# Designing a minibinder against a rhodanese domain-containing protein

The target is a rhodanese domain-containing protein from Peronosporaceae.

Target sequence: MPTPEELLAVERISAEDLAAALRSDAEHPVVVDVRNEDYELLGHIVDAEHLPSATFKEDADVDALVAKFGSKQNIVFHCGHSNTRGPTCALRFIERAEAAGVKTHVRVLAGGFADFAEKFSGSTDLVTPPSKPTDAE

Starting binder: SRKLEEMIERFFGPDDFDEEDLEEAIEILIEFLRRNGMRRAARLAEEMARKVKRARHLPRRERRRKYKEIFREFLRELRR

A model of the two together, with the target as the first chain:
Amino acid sequence: MPTPEELLAVERISAEDLAAALRSDAEHPVVVDVRNEDYELLGHIVDAEHLPSATFKEDADVDALVAKFGSKQNIVFHCGHSNTRGPTCALRFIERAEAAGVKTHVRVLAGGFADFAEKFSGSTDLVTPPSKPTDAE
Amino acid sequence: SRKLEEMIERFFGPDDFDEEDLEEAIEILIEFLRRNGMRRAARLAEEMARKVKRARHLPRRERRRKYKEIFREFLRELRR
């Protein structure tokens, strides 16, 4: 189990910087969304890889993801607020990538999808809206 | 202490958190507090965990509101 200090220490990227990277002509970061139902219920970042956090529990499963994405220079993890699940999954990926000798730049989206959506939900090039009508709650 | 309180506030963020993240985050905090010999803080965090678990069955909006109340109460007790 990671410590609070380890989770806080994972490098963050702001919503604004991620949006700029996703709109750039340069190669886009791979965005990994580790939410469960909220991926569909609240919408998600366009083209994000939906890999629920349970995917990161077993070393063999994480090793497969490292093999799949390890050639990408930039990978950004997030959950709803990026305080726990996002950083935990990022740390697991970093640990297995280091074990495999794979070099990639892993960051966590500061403020998670909540902050990103607050700032960019009107931008359909960045945010796919919910697949189902949301109730007024 | 003030340093502990500041770390806890940074770790939990603005207290607008995912439900599953809250229970896991509290367990991470409890383990940290125990390992550092911070017994009173650990007992307060354990009480917070129990309140969060009892609130699981509430409707989502009501549950989120309750979680914020539980966390704020924890911080108030920690400051005393």

All structures and binding effects here are computed estimates, and it would take experiments to confirm them.

## The helices facing the target's N-terminus

Round 1 takes the starting binder as the reference and puts proline in place of Glu24, alanine in place of Ile28 and glutamate in place of Arg61. In helix 2, Glu24 rests on the target's Thr84, while Ile28 covers its Met1 through Pro4 and Leu7. Arg61 has no regular partner. The variant is predicted to bind far worse, and no reliable pose emerges. Proline may disrupt the helix and alanine may leave a hydrophobic gap, but their effects cannot be separated.

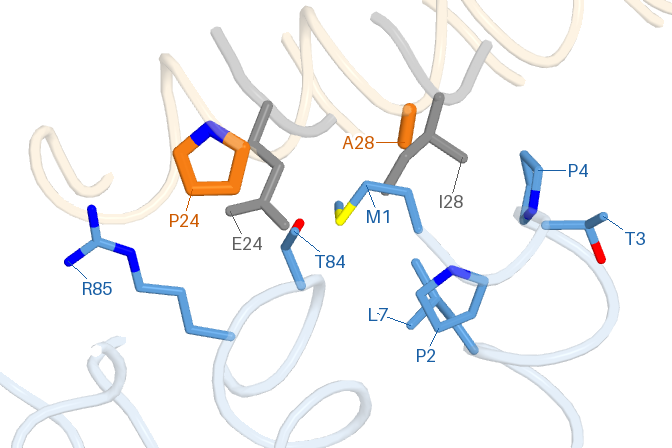
Alanine in place of Ile28 and proline in place of Glu24, with old side chains gray, new ones orange and target residues, including Pro4, Leu7 and Thr84, blue. Here and below, any dashes link polar atoms that lie close in one sampled model; the description keeps to bonds found in a majority of the models.

Round 2 tries serine in place of Phe11 and glutamine in place of both Glu24 and Glu27. Phe11, in helix 1, lies against target Pro4 and Leu7; Glu24 meets target Thr84, and Glu27 grazes target Met1. This design ranks worse and cannot be placed with confidence. Loss of the aromatic ring is one plausible cause.

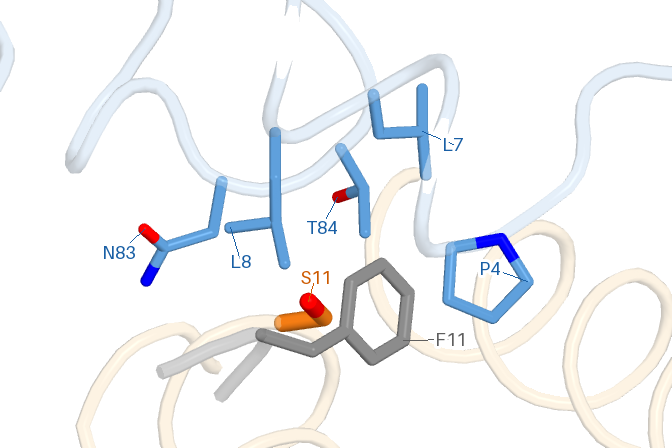
Serine in place of Phe11, near target Pro4, Leu7 and Leu8.

Round 3 puts asparagine in place of Phe11, over that same patch, and phenylalanine in place of Arg60, which forms a salt bridge from helix 4 to target Asp38. The pair is predicted to be strongly deleterious. The pose is uncertain, and losing either the nonpolar packing or the charge pair could be responsible.

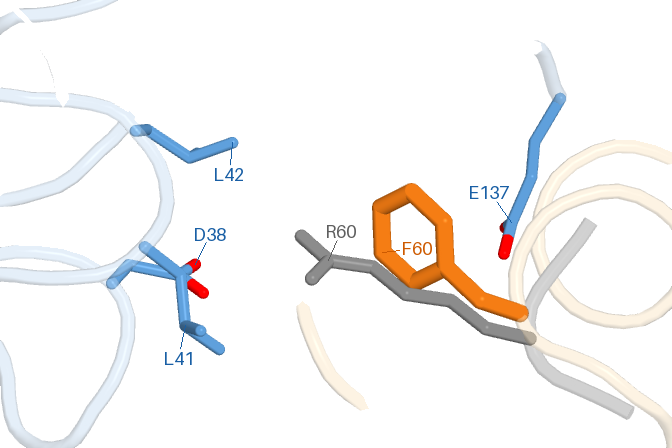
Phenylalanine in place of Arg60, overlaid on the earlier pose beside target Asp38, Leu41 and Leu42.

## The acidic loop at target His81 and Arg85

Round 4 combines methionine in place of Phe12, glutamate in place of Asp18 and tyrosine in place of Ile28. The Phe12 backbone hydrogen-bonds to target Asn83, Asp18 engages target Gly80, His81 and Arg85, and Ile28 covers the target's N-terminus. The result is a poorer predicted binder with no dependable pose. The larger side chains at 18 and 28 may fit their sites less well.

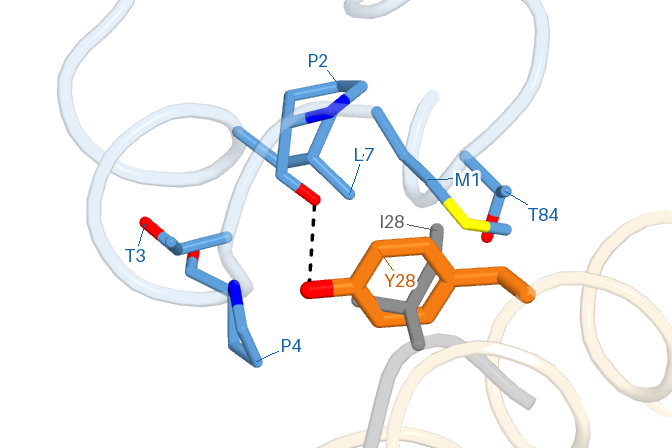
Tyrosine in place of Ile28, with target Met1 through Pro4 and Leu7.

Round 5 has a single mutation, arginine in place of Asp21. This loop aspartate sits against target Thr84 and Arg85, hydrogen-bonding to the latter's backbone and pairing with its charge. The change is predicted to destabilize the complex greatly. No clear pose remains, probably because a bulky cation now occupies a site suited to a carboxylate.

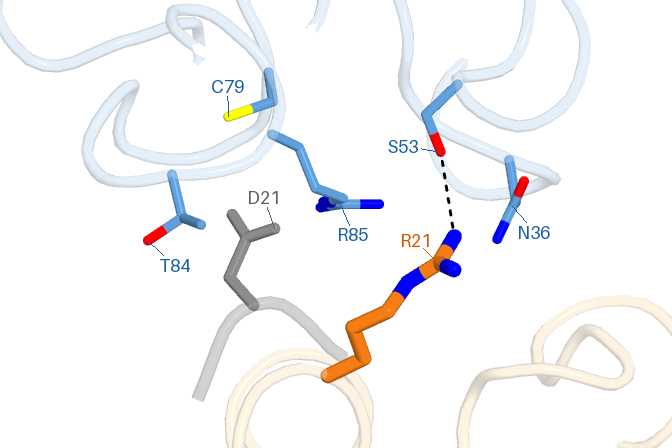
Arginine in place of Asp21, near target Thr84 and Arg85.

Round 6 puts aspartate in place of Glu20, another salt-bridge partner of target Arg85. It ranks better and becomes the reference. The shorter side chain leans on Arg85 without the salt bridge and comes near the like charge of target Asp38, so the contacts do not explain the gain.

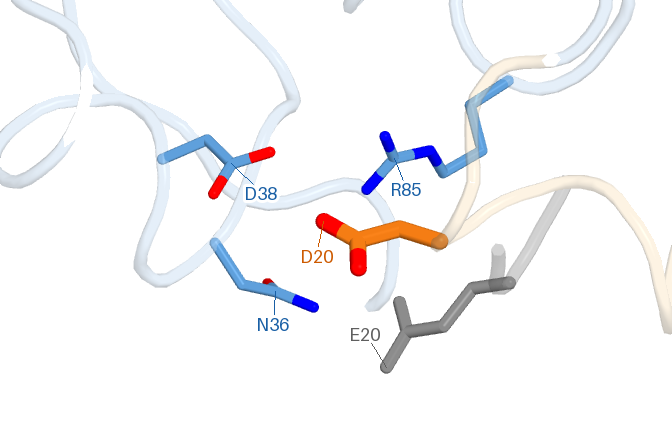
Aspartate in place of Glu20, with target Asn36, Asp38 and Arg85.

## The rim around target Met1, Asn83 and Thr84

Round 7 brings arginine in place of Glu27, asparagine in place of Glu31 and serine in place of Arg56. Both glutamates only brush target Met1, and Arg56 makes no lasting contact. Predicted binding is much worse. None of the new residues holds the target. Binder Phe11 reaches target Leu8, but the loop loses contacts with target Gly80, His81 and Asn83, suggesting an indirect effect.

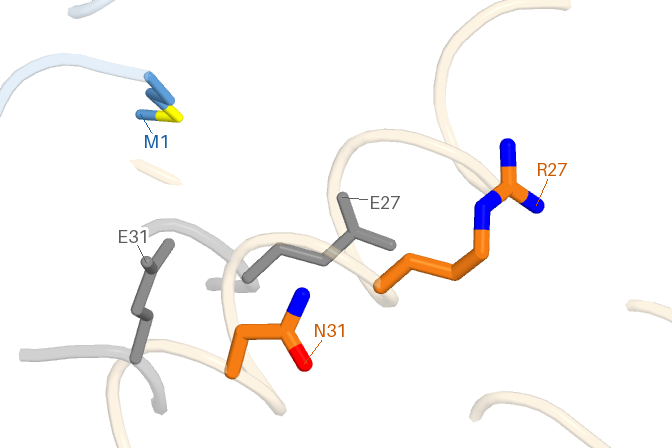
Asparagine in place of Glu31 and arginine in place of Glu27, beside target Met1.

Round 8 uses asparagine in place of Asp16, arginine in place of Glu27 and glycine in place of Ala49. Asp16 rests on target His81, Glu27 skims target Met1, and Ala49 is off the interface. This too ranks far worse. The Asn16 backbone bonds to target Asn83 and Arg27 lies against Met1, while binder Phe12 and Ala25 let go of target Asn83 and Thr84, respectively. Glycine may loosen helix 3, though it is not tested alone.

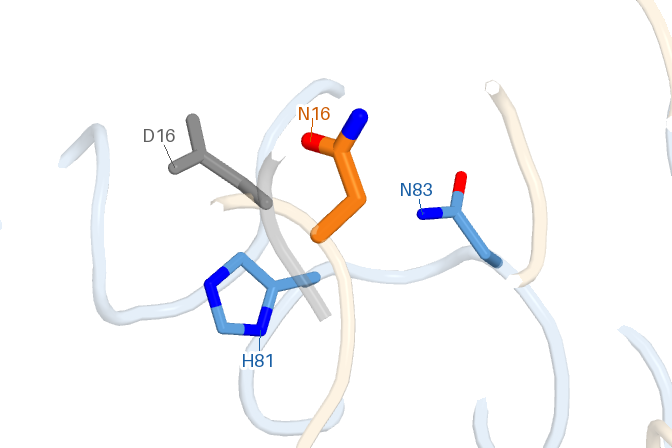
Asparagine in place of Asp16, near target His81 and Asn83.

Round 9 repeats asparagine in place of Asp16 and arginine in place of Glu27, now with valine in place of Phe17, whose backbone hydrogen-bonds to target His81. The combination is predicted to be severely deleterious and yields no trustworthy pose. Arg27 is common to rounds 7 through 9, which makes it a suspect in this background without proving it responsible.

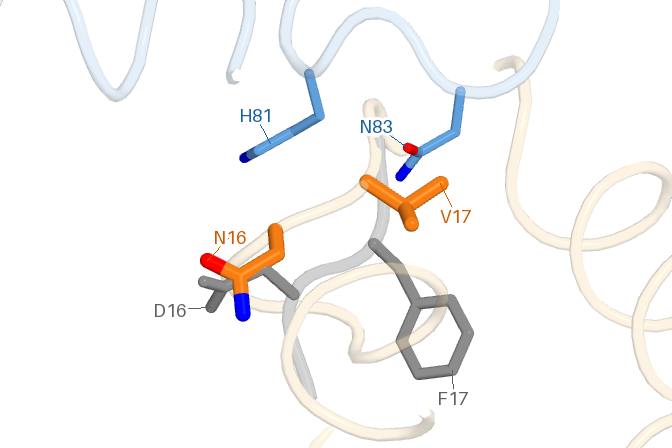
Asparagine in place of Asp16 and valine in place of Phe17, with target His81 and Asn83.

Round 10 introduces phenylalanine in place of Leu22, asparagine in place of Glu31 and leucine in place of Phe71. Only Glu31 touches the target, lightly, at Met1. The variant is predicted to bind better, and all three mutations are kept. Asn31 settles against Met1 and binder Phe32 gains target Thr3, although binder Phe12 loses its bond to target Asn83 and binder Asp18 leaves target Gly80. The benefit could come from closer N-terminal packing or from repacking within the binder.

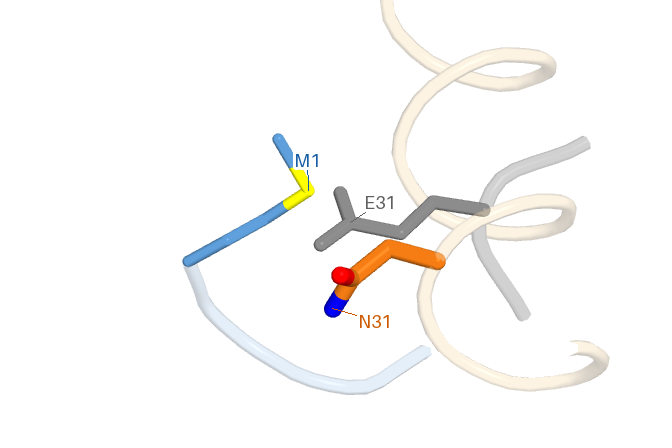
Asparagine in place of Glu31, beside target Met1.

Round 11 returns to asparagine in place of Asp16 and valine in place of Phe17. In this reference, the Asp16 backbone bonds to target Asn83 and Phe17 just reaches target His81. The pair is predicted to be beneficial and is carried forward. The contacts are unchanged and offer no explanation. Both the background and the absence of Arg27 distinguish this from round 9.

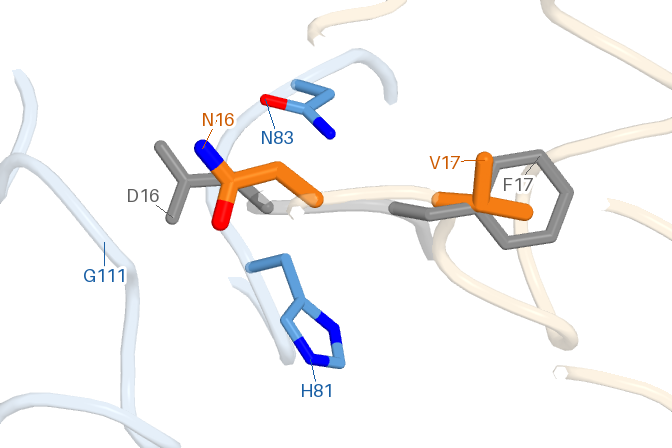
Asparagine in place of Asp16 and valine in place of Phe17, near target His81, Asn83 and Gly111.

Round 12 puts serine in place of Ala25, arginine in place of Glu27 and lysine in place of Glu47. Ala25 sits against target Thr84, Glu27 grazes target Met1, and Glu47 has no stable partner. The design ranks better and is the new reference. Ser25 hydrogen-bonds to Thr84, while Arg27 remains marginal and Lys47 stays off the target. The hydroxyl is a plausible source of the gain, though it is not isolated, and Arg27 is evidently tolerable in this setting.

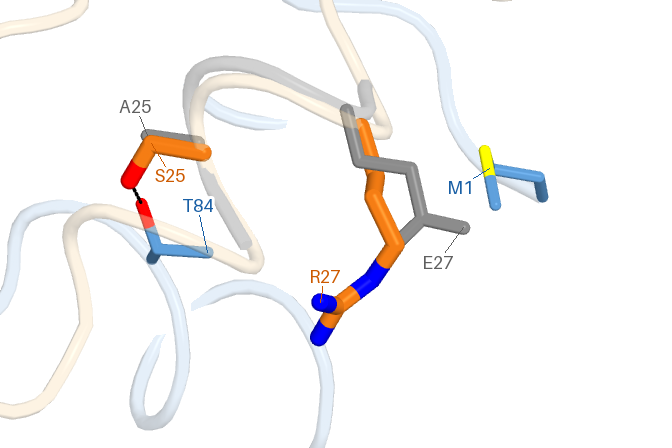
Serine in place of Ala25 and arginine in place of Glu27, with target Thr84 and Met1.

## The middle of helix 2

Round 13 tries valine in place of Ile26, which makes no persistent target contact. The mutation is predicted to be neutral and is not retained. Val26 also stays clear of the target, though binder Phe11 picks up target Leu8. One carbon fewer seems to matter little here.

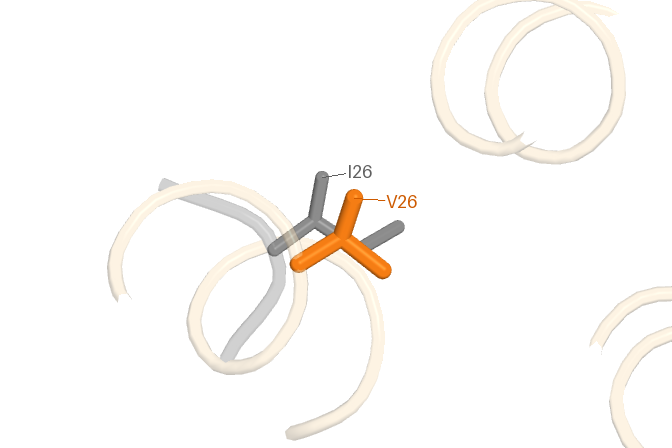
Valine in place of Ile26, with no target residue near enough to draw.

Round 14 puts glycine in place of Leu29, which has only a glancing contact with target Pro4. This is a far poorer predicted binder. The pose shifts, the loop loses hydrogen bonds to target His81 and Asn83, and binder Arg10 approaches the like charge of target Arg12. Leucine probably supports the fold that presents the interface, a job for which flexible glycine is ill suited.

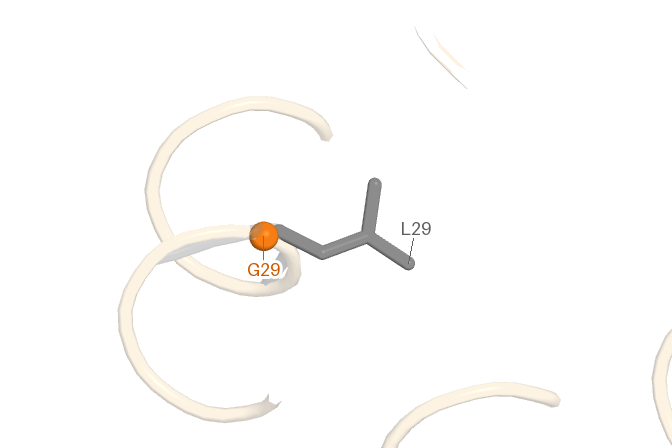
Glycine in place of Leu29, with the old binder overlaid on the new pose and no target residue within drawing range.

## Helix 1 and the adjoining loop

Round 15 tests arginine in place of Met7, which lies across target Pro4 and Leu8. It is predicted to destabilize the complex. Arg7 forms a salt bridge with target Glu5, but the methionine's packing disappears and binder Arg10 comes off Leu8. The charge pair apparently does not repay the lost nonpolar contact.

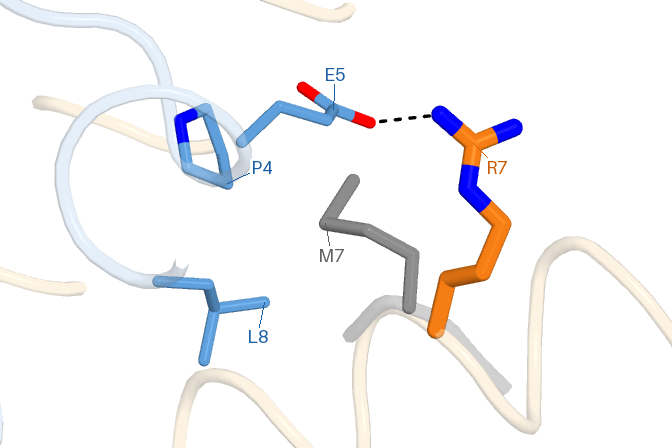
Arginine in place of Met7, with target Pro4, Glu5 and Leu8.

Round 16 gives the binder glutamate in place of Asp21, leucine in place of Met38 and arginine in place of Lys66. Asp21 grips target Thr84 and Arg85, while the other two are off the interface. The variant ranks about the same, so the reference stands. Glu21 preserves the packing, the hydrogen bonds to the target backbone and the salt bridge. Read alongside round 5, this suggests that the carboxylate matters more than its exact reach.

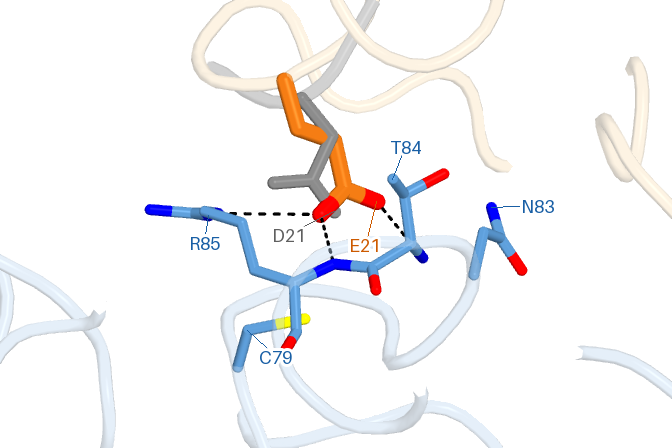
Glutamate in place of Asp21, near target Asn83, Thr84 and Arg85.

Round 17 pairs histidine in place of Phe11 with lysine in place of Arg64. Phe11 covers target Pro4 and Leu7, and Arg64 hydrogen-bonds to target His81. The design is predicted to bind worse. His11 keeps only Pro4, and Lys64 scarcely reaches His81. Either the smaller, more polar ring or the lost hydrogen bond could account for the drop.

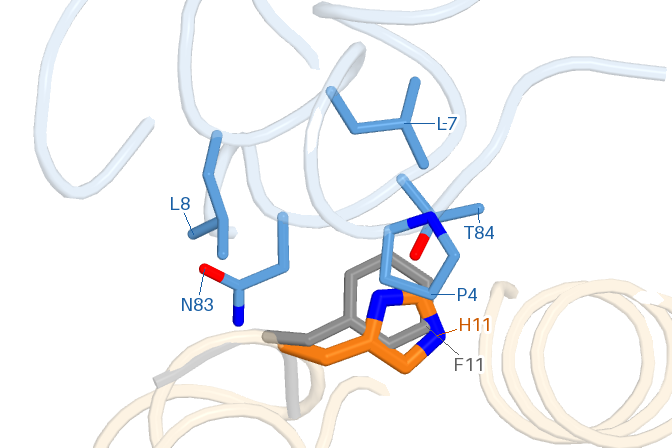
Histidine in place of Phe11, near target Pro4, Leu7 and Leu8.

Round 18 puts tryptophan in place of Phe11, again over target Pro4 and Leu7. This lone mutation is predicted to stabilize the complex and is kept. Trp11 retains that packing, extends to target Leu8 and Asn83, and hydrogen-bonds to the Asn83 backbone and to target Thr84. Nearby, binder Phe12 trades its backbone bond to Asn83 for packing, and binder Asn16 gains a hydrogen bond to that residue. The indole seems to suit this boundary between nonpolar helix and polar loop by offering both a broad face and an NH donor. Serine, asparagine and histidine can donate too, but lack that surface.

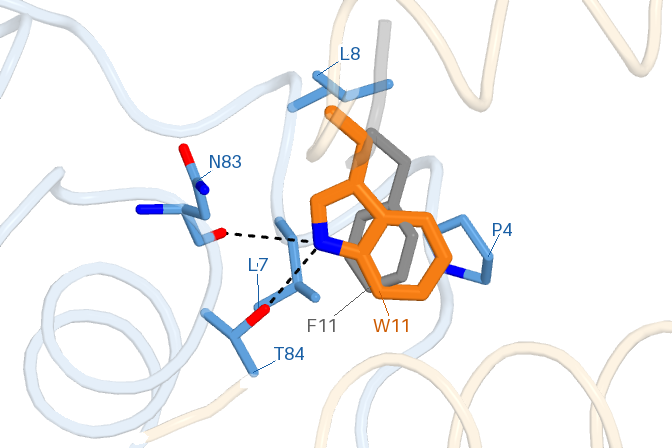
Tryptophan in place of Phe11, with target Pro4, Leu7, Leu8, Asn83 and Thr84.

## The interface as a whole

The round 18 design is the best overall, ranking far better than the start with a confidently predicted interface. It carries the new residues Trp11, Asn16, Val17, Asp20, Phe22, Ser25, Arg27, Asn31, Lys47 and Leu71.

Final binder: SRKLEEMIERWFGPDNVDEDDFEESIRILINFLRRNGMRRAARLAEKMARKVKRARHLPRRERRRKYKEILREFLRELRR

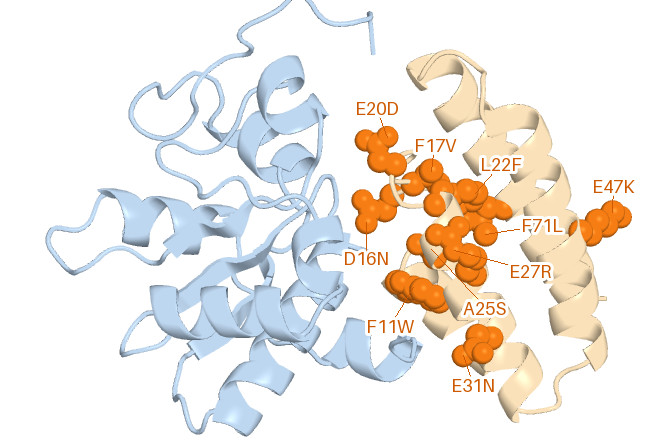
The final complex, with the target pale blue, the binder pale orange and side chains that differ from the start as orange spheres.

The predictions favor nonpolar cover for the target's N-terminal patch around Pro4, Leu7 and Leu8. The binder supplies it through Met7, Ile28, Phe32 and a large aromatic at 11, where tryptophan also reaches the neighboring target loop.

Along that loop, from target His81 to Arg85, they favor polar partners on the binder: Asn16 for Asn83, Asp18 for His81 and Arg85, a small hydroxyl at 25 for Thr84, and a carboxylate of either length at 21 for Arg85 and the adjacent backbone. Aspartate is preferred to glutamate at binder position 20, and binder Arg60 complements target Asp38. The support for positions 16, 18, 25, 28 and 60 comes from modelled contacts and combined mutations, so it is less direct.

They disfavor arginine at binder position 21, trading the packing at 7 for a salt bridge, and glycine at 29, even though that position hardly meets the target. Designs with smaller polar residues at 11 or proline in helix 2 also rank worse, although those changes always come with others.